A nanobody against an SCP2 domain-containing protein, mutation by mutation

Let us begin with the starting design and how it sits. The target is an SCP2 domain-containing protein from an unclassified Candidatus Aminicenantes bacterium, and the binder is a nanobody, a single antibody domain that meets its target mostly through three loops, CDR1, CDR2 and CDR3. The structures here are computed, and so are the verdicts: they come from predicted interfaces, not from measured affinities. Residues are numbered sequentially along each chain shown.

The target sequence: MAYFKDEKEMLDVQRAFFSKVASDPEVGPQLRASKLIIRFISRDPEGTVTIDCRGAAEEGKYFGVAFGESPLSPDITLTTSADLGHEFWLGKANMVNALFSGKAKASGDVSLAMKFLPSLKRIAAIYKQVLTALDRQDLLLK
The starting nanobody: QVQLVETGGGLVQPGGSLRLSCTASGFDISYALVTWYRQAPGKQRELVAVILVVLDQTNYTDSVRGRFTISRDNTKNMVYLQMNSLKPEDTAVYYCNVNLGKSWGQGTQVTVSS

Here is the predicted structure of the unmutated complex.
């Protein structure tokens, strides 16, 4: 059984999550400083998020976030199932195993993303806070 | 300014063990992706083992799974590769790499021969 019943449920979580990351005073500046455009593509359900660390950001945000189609050319694209993506944001997915097996596909210069490794634990903490704020503690189990 | 030093190689008989060390300077491995590669004469460099230190996630190429173990000591800024049940096919120069970087050390030679 999939973690998300449909695209709307996944997007409700993702909008809250990326909004909170974009305003986070620890992670936000690190992503902004990267100057990267990063795309995350989800399957089952389908969804696309584009992170824009080069363009103008809204007041109170360190970077832009777009859902769905975007004209931006990403430096890095990561494609996973929605379930694997959810486990990744929780900090529970073994992304090394996922890339070896082909369950996650990365394109572009992945070495550019290594500067975000120090932020992964805080990103997972933000994701858990968002799930709790949305009264979705059922998603913390896996 | 990032420097990588591999140590612990040597000559060993088939079935023997060696422990390789990777010492990194100029950055903190606690949040790094550290990868061991090896290169045998006339072959391309191949991935052996990887650790994403911040999440304590590891993986291995199939030919070494169950025989090799990657680990770390964050207080010494070191990563290790414990190599057990060594085979002649494991003969290579072993390199560590941090964050998929383009800088390489000199490596450490492992020779498995009777």
């Amino acid at each position: 059984m999939a973690y998300f019943k449909d695209e709307k449920e996944m997007l409700d979580v993702q909008r809250a999550f990326f909004s909170k990351v974009a305003s986070d005073p620890e992670v936000g500046p690190q992503l902004r400083a990267s100057k990267l455009i990063i795309r995350f593509i989800s399957r089952d359900p389908e969804g696309t998020v584009t992170i824009d660390c080069r363009g103008a950001a809204e007041e109170g945000k360190y970077f832009g976030v777009a859902f769905g189609e975007s004209p931006l050319s990403p430096d890095i694209t990561l494609t996973t199932s929605a379930d694997l993506g959810h486990e990744f944001w929780l900090g529970k997915a073994n992304m090394v195993n996922a890339l070896f097996s082909g369950k996650a596909k990365a394109s572009g210069d992945v070495s550019l993303a290594m500067k975000f490794l120090p932020s992964l634990k805080r990103i997972a903490a933000i994701y858990k806070q968002v799930l709790t704020a949305l009264d979705r503690q059922d998603l913390l189990l896996k | 300014q990032v420097q990588l030093v591999e140590t612990g190689g040597g000559l060993v008989q088939p079935g023997g063990s060696l422990r390789l060390s990777c010492t990194a300077s100029g950055f903190d491995i606690s949040y790094a992706l550290v990868t061991w590669y090896r290169q045998a004469p006339g072959k391309q460099r191949e991935l052996v083992a990887v650790i994403l230190v911040v999440l304590d996630q590891t993986n291995y190429t199939d030919s070494v799974r169950g025989r090799f173990t990657i680990s770390r000591d964050n207080t010494k800024n070191m990563v290790y590769l414990q190599m057990n049940s060594l085979k002649p096919e494991d003969t290579a120069v072993y390199y560590c790499n941090v964050n998929l970087g383009k800088s390489w050390g000199q490596g450490t030679q492992v020779t498995v021969s009777s």

In the modelled complex, the nanobody covers a largely greasy patch made of helices and the turns beside them. From CDR1, Y31 lies against the target's P118 and L33 against M114. From CDR2, V50 meets V96 and F100, L52 meets L117, V54 meets L120 and K121, and L55 meets L120. Q57 hydrogen-bonds to the backbone of A93 and M95, while N59 hydrogen-bonds to N97. Framework L47 also rests on F100. From CDR3, N99 touches M114 and L100 touches S111. This design is our first incumbent, and each mutant is judged against the incumbent of its moment.

Take first A32S with N59D. In the binder's CDR1, A32 only grazes the target's L117. In CDR2, N59 lies against V96, N97 and F100 and hydrogen-bonds to N97. What is the expected binding outcome of A32S plus N59D?
Result: Probably unchanged binding, so the incumbent stays. D59 keeps the same three neighbours but loses the hydrogen bond to N97, and S32 still only grazes L117. The retained packing may be why the prediction hardly moves.

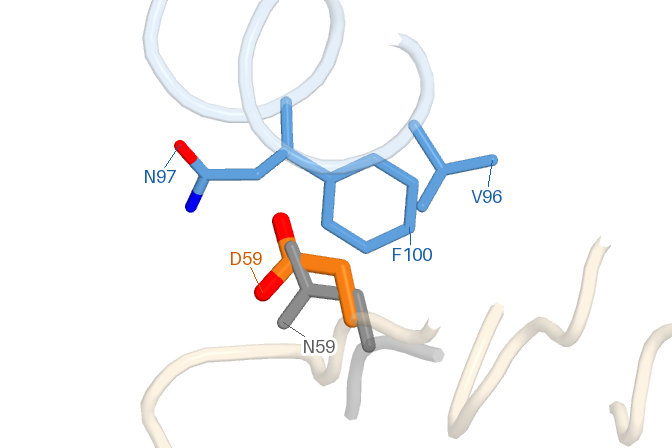
N59->D in the binder, with the target's V96, N97 and F100 in blue, the old side chain in gray and the new one in orange. Only one of the repeated predictions is pictured each time, with dashes for its possible hydrogen bonds; some don't hold up in repeat predictions, and the text doesn't count them.

Now two mutations in CDR2, V54W and T58I. V54 packs against the target's L120 and K121, and T58 makes only slight contact with N94 and N97. Can you tell me, is this mutant better, worse, or the same as the incumbent for binding the target?
Result: Better, by prediction, and it becomes the new incumbent. W54 now lies on L117 and P118, and its side chain hydrogen-bonds to the backbone of L117; I58 still touches little. Q57 adds a hydrogen bond to the backbone of V96, while L33 lets go of M114. A large aromatic ring probably covers this greasy spot better than valine, though the two mutations were not separated.

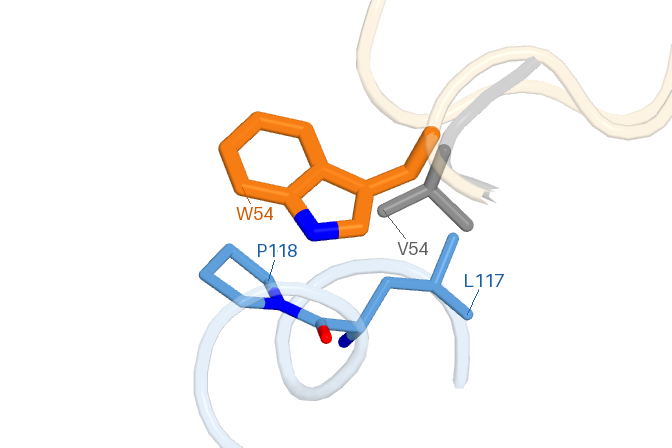
V54->W in the binder, beside the target's L117 and P118, with the old binder laid onto the new pose.

Next, Y31H in CDR1 and L52F in CDR2. Y31 rests on the target's P118, and L52 on L117. Does this pair leave binding unchanged?
Result: No, predicted binding goes down, and by a large margin; the incumbent stays. The model finds no placement it can trust, so there are no new contacts to read. Histidine is more polar than tyrosine, which may suit greasy P118 less well, but L52F could equally be to blame.

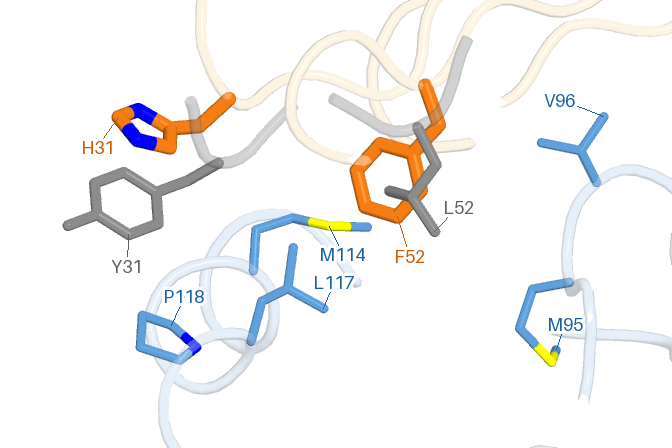
Y31->H and L52->F in the binder, with the target's M95, V96, M114, L117 and P118.

Consider Q57M in CDR2 with L100I in CDR3. Q57 hydrogen-bonds to the backbone of the target's A93, M95 and V96 and packs on N94 and V96. L100 brushes V110. Does this pair compromise recognition of the target?
Result: Yes, recognition is expected to be badly compromised, and the incumbent stays. Again no dependable pose emerges. Methionine cannot replace glutamine's hydrogen bonds, a plausible cause, although L100I came along with it.

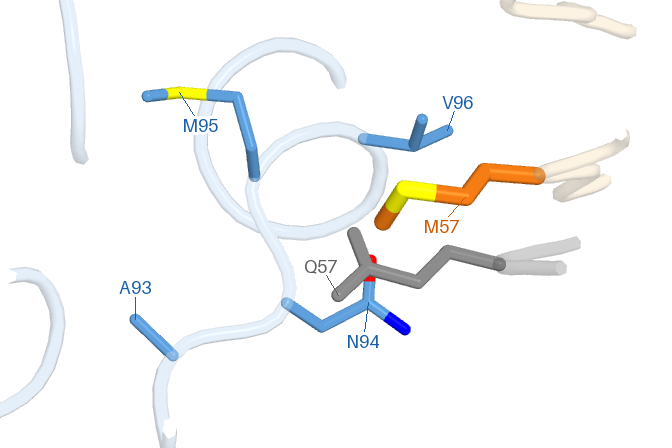
Q57->M in the binder, near the target's A93, N94, M95 and V96.

Back to position 54, with V53T and W54I. V53 has no steady contact with the target. W54 covers L117 and P118 and hydrogen-bonds to the backbone of L117. Could you give me your verdict: a help, a hindrance, or neither for binding the target?
Result: A hindrance, the prediction says, plain but not drastic; the incumbent stays. I54 shifts to P118 and K121 and loses both the hydrogen bond and the packing on L117. T53 still has no steady contact. L33 and N99 both gain M114, but N99 gives up S111. Isoleucine has no aromatic ring and no side-chain hydrogen bond to offer, which probably matters here.

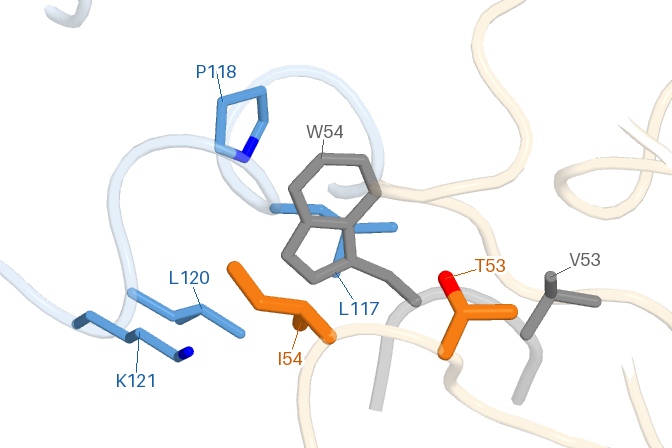
V53->T and W54->I in the binder, facing the target's L117, P118, L120 and K121.

Here is another aromatic for CDR1: Y31W, joined by I58L in CDR2. Y31 sits on the target's P118, and I58 grazes V96 and N97. Will this pair let the binder engage the target more strongly?
Result: No, far less strongly, as predicted, so the incumbent stays. No trustworthy pose comes back. Tryptophan's extra bulk may not fit where tyrosine did, but that is a guess, and I58L is not cleared.

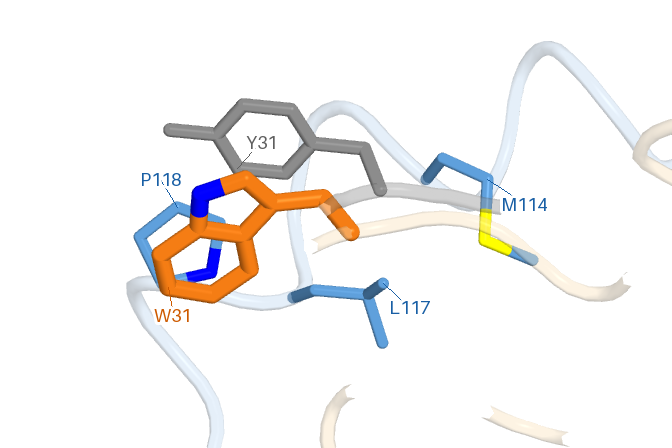
Y31->W in the binder, with the target's M114, L117 and P118.

Now S30K in CDR1 with V50I in CDR2. S30 has no steady partner on the target, whereas V50 packs against V96 and F100. What is the expected binding outcome?
Result: Probably improved binding, and this mutant becomes the incumbent. I50 touches the same two residues, V96 and F100, and K30 still has no steady contact. Isoleucine is slightly larger than valine and just as greasy, so it may fill that spot more fully; what K30 contributes is unclear.

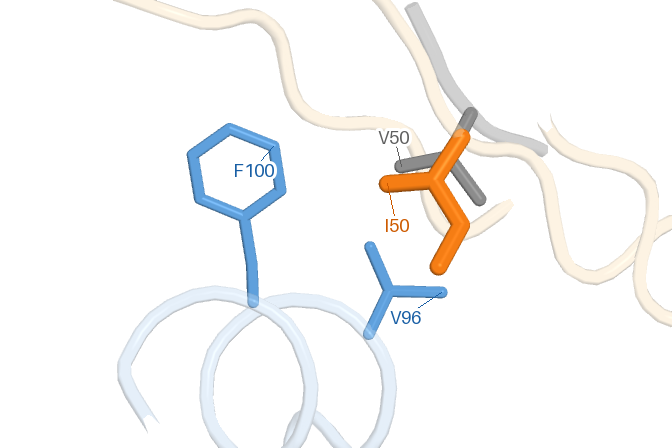
V50->I in the binder, against the target's V96 and F100.

Two polar residues change next: Q57S in CDR2 and N99Y in CDR3. Q57 hydrogen-bonds to the backbone of the target's A93, M95 and V96. N99 lies among V110, S111 and M114, with a hydrogen bond to S111. Is this mutant better, worse, or the same as the incumbent?
Result: Worse, and by a wide predicted margin; the incumbent stays. S57 exchanges the backbone hydrogen bonds for one to N94, and Y99 turns to L99. L52 gains V96 and L100 gains A106. Serine is shorter than glutamine, so its lost reach may be the trouble, but the pair alone cannot prove it.

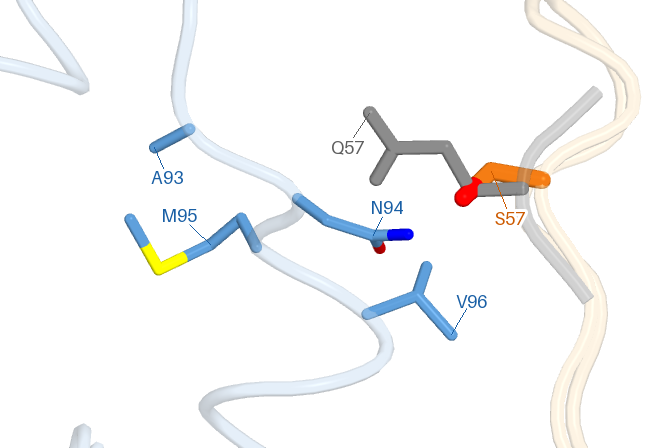
Q57->S in the binder, with the target's A93, N94, M95 and V96.

What about Y31F in CDR1 with W54V in CDR2? Y31 now covers the target's M114 and P118, and W54 covers L117 and P118. Does the pair leave binding unchanged?
Result: No, predicted binding drops sharply, and the incumbent stays. F31 keeps only P118, and V54 keeps only L117. N99 also loses V110 and its hydrogen bond to S111. The smaller valine covers less greasy surface, a likely part of the loss, while the share due to losing tyrosine's hydroxyl remains open.

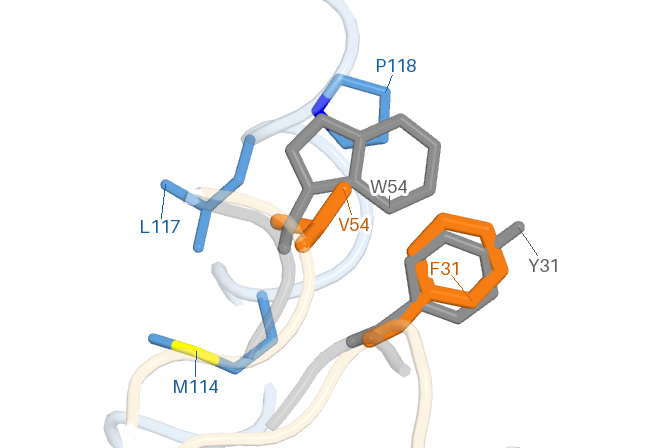
Y31->F and W54->V in the binder, near the target's M114, L117 and P118.

Next come Q57T and N99W. The old residues are as before: Q57 holds the backbone of the target's A93, M95 and V96, and N99 sits by V110, S111 and M114. Does this pair compromise recognition of the target?
Result: Yes, severely, according to the prediction; the incumbent stays. The pose cannot be trusted, so the contacts tell us nothing. Threonine is shorter than glutamine and may not reach the same backbone, but N99W is an equal suspect here.

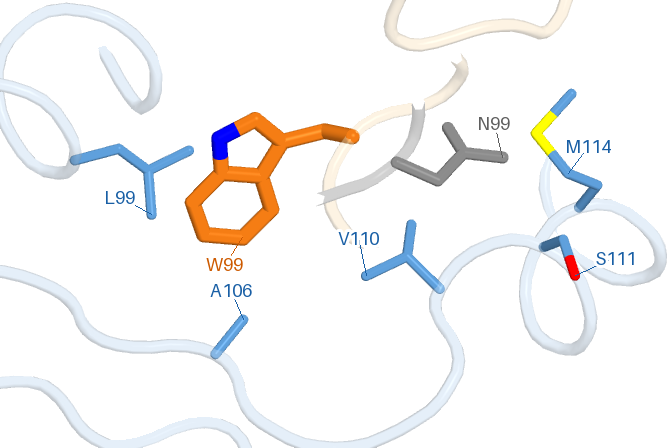
N99->W in the binder, with the target's L99, A106, V110, S111 and M114.

The same two positions, now as Q57S with N99G. Q57 still brings its backbone hydrogen bonds to A93, M95 and V96, and N99 its hydrogen bond to the target's S111. A help, a hindrance, or neither?
Result: A hindrance, and a large one by prediction; the incumbent stays. Once more there is no reliable pose. Both new side chains are smaller, and glycine has none to offer S111, so lost contact on either side could explain it.

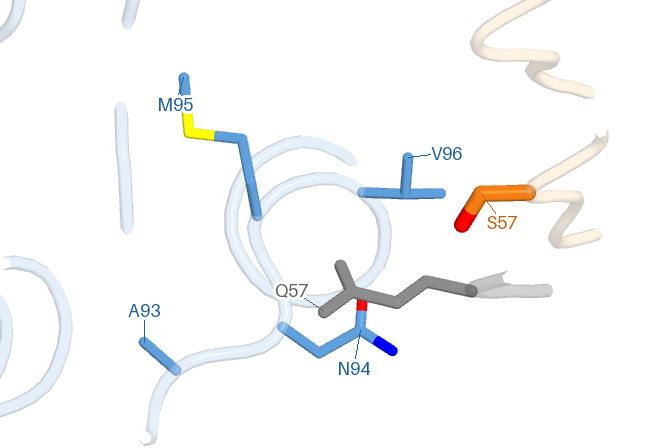
Q57->S in the binder, around the target's A93, N94, M95 and V96.

Try bulk in two places: Y31W in CDR1 and L55W in CDR2. Y31 touches the target's M114 and P118, and L55 just grazes L120. Will this pair let the binder engage the target more strongly?
Result: No, much less strongly, the prediction says, and the incumbent stays. Yet W31 reaches M114, K115 and P118, and W55 packs on L117 and L120. The contacts grow while the verdict falls, so they do not explain it.

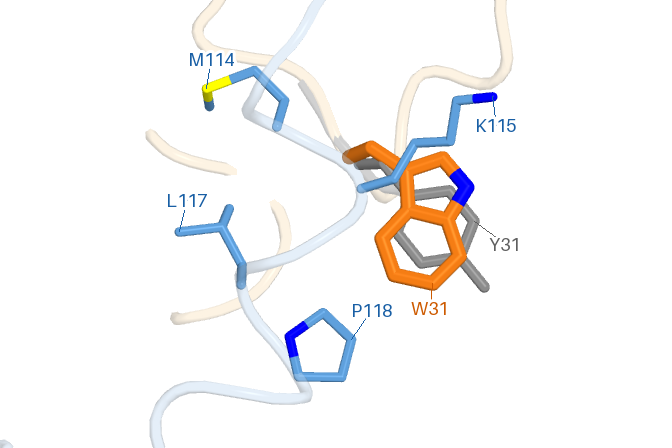
Y31->W in the binder, with the target's M114, K115, L117 and P118.

Now A32G in CDR1 and N99Y in CDR3, with Q57 left alone. A32 has no steady contact, and N99 packs on the target's V110, S111 and M114 and hydrogen-bonds to S111. What is the expected binding outcome?
Result: Probably improved binding, and the mutant becomes the incumbent. Y99 moves onto L99 and V110. Y31 adds K115, L33 regains M114 and L52 gains M95, while Q57 drops its bond to A93 only. Tyrosine's aromatic ring probably suits greasy L99 and V110 better than asparagine does, though A32G may share the credit.

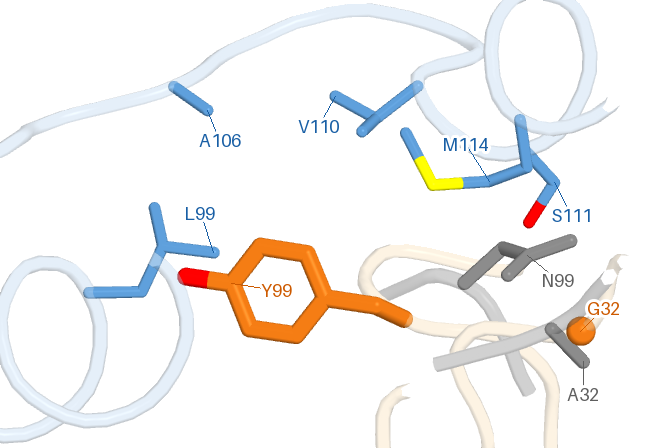
A32->G and N99->Y in the binder, near the target's L99, A106, V110, S111 and M114.

Two acids enter CDR2 together: I50E and N59D. I50 packs on the target's F100; N59 also packs there and hydrogen-bonds to N97. Is this mutant better, worse, or the same as the incumbent?
Result: Worse, by a large predicted margin; the incumbent stays. No confident placement survives. A negative charge facing greasy F100 is a likely fault, and I50E draws more suspicion than N59D, which left the prediction flat in its earlier pairing.

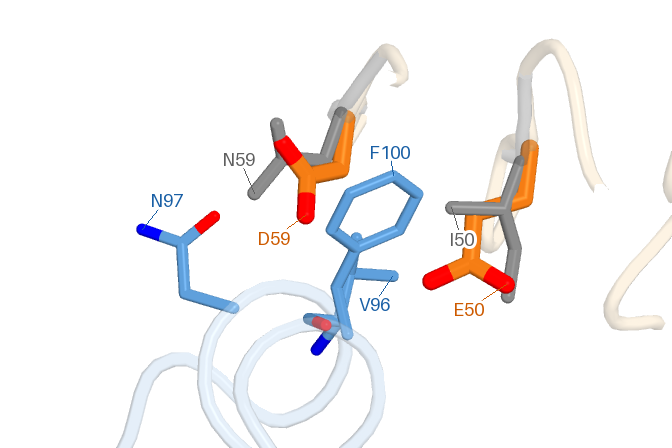
I50->E and N59->D in the binder, laid onto the earlier design's pose, with the target's V96, N97 and F100.

Finally for our discussion, L55I in CDR2 and L100T in CDR3. L55 lightly touches the target's M95, L117 and L120, and L100 packs on A106 and S107. Does the pair leave binding unchanged?
Result: No, predicted binding falls far, and the incumbent stays. T100 hydrogen-bonds to the backbone of G108, but I55 has no steady contact. Y31 loses P118, L33 loses M114 and L52 loses M95, while T61 gains F100. Threonine is smaller and more polar than leucine, so one new hydrogen bond may not repay the greasy contact lost.

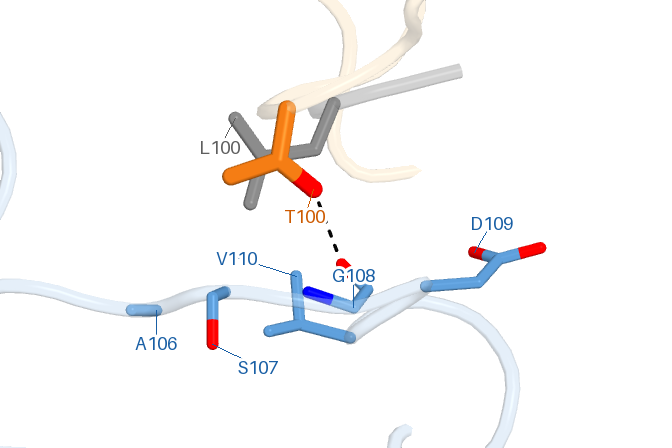
L100->T in the binder, with the target's A106, S107, G108, D109 and V110.

The overall best is therefore the mutant that brought in A32G and N99Y, on top of V54W, T58I, S30K and V50I. It is predicted to be far better than the starting design.

The final nanobody: QVQLVETGGGLVQPGGSLRLSCTASGFDIKYGLVTWYRQAPGKQRELVAIILVWLDQINYTDSVRGRFTISRDNTKNMVYLQMNSLKPEDTAVYYCNVYLGKSWGQGTQVTVSS

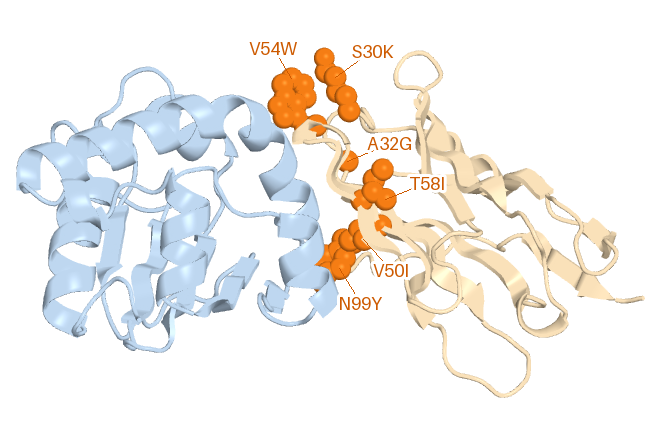
The whole final complex, with the target in pale blue, the binder in pale orange, and the side chains that differ from the start as orange spheres.

So what does this target want from a binder? The predictions favor greasy and aromatic side chains over its helical patch, with a few well-placed polar ones at the edge. At 54, they favor tryptophan over L117 and P118; valine and isoleucine fared worse, always with a partner mutation. At 50, isoleucine suits F100, and an acid is best avoided. At 99, tyrosine reaches L99 and V110, provided Q57 stays.

Keep Q57 for its hydrogen bonds to the target's backbone: methionine, threonine and serine all came with large predicted losses, though never alone. Keep Y31 by K115 and P118, since histidine, phenylalanine and tryptophan all did badly, again in pairs. L100 is the safer choice beside A106 and S107, and L52 and L55 are also best left alone, on thinner evidence. N59 offers N97 a hydrogen bond, but its loss was tolerated once. As for positions 30, 32 and 58, they touch little or nothing, and their own effects remain unknown.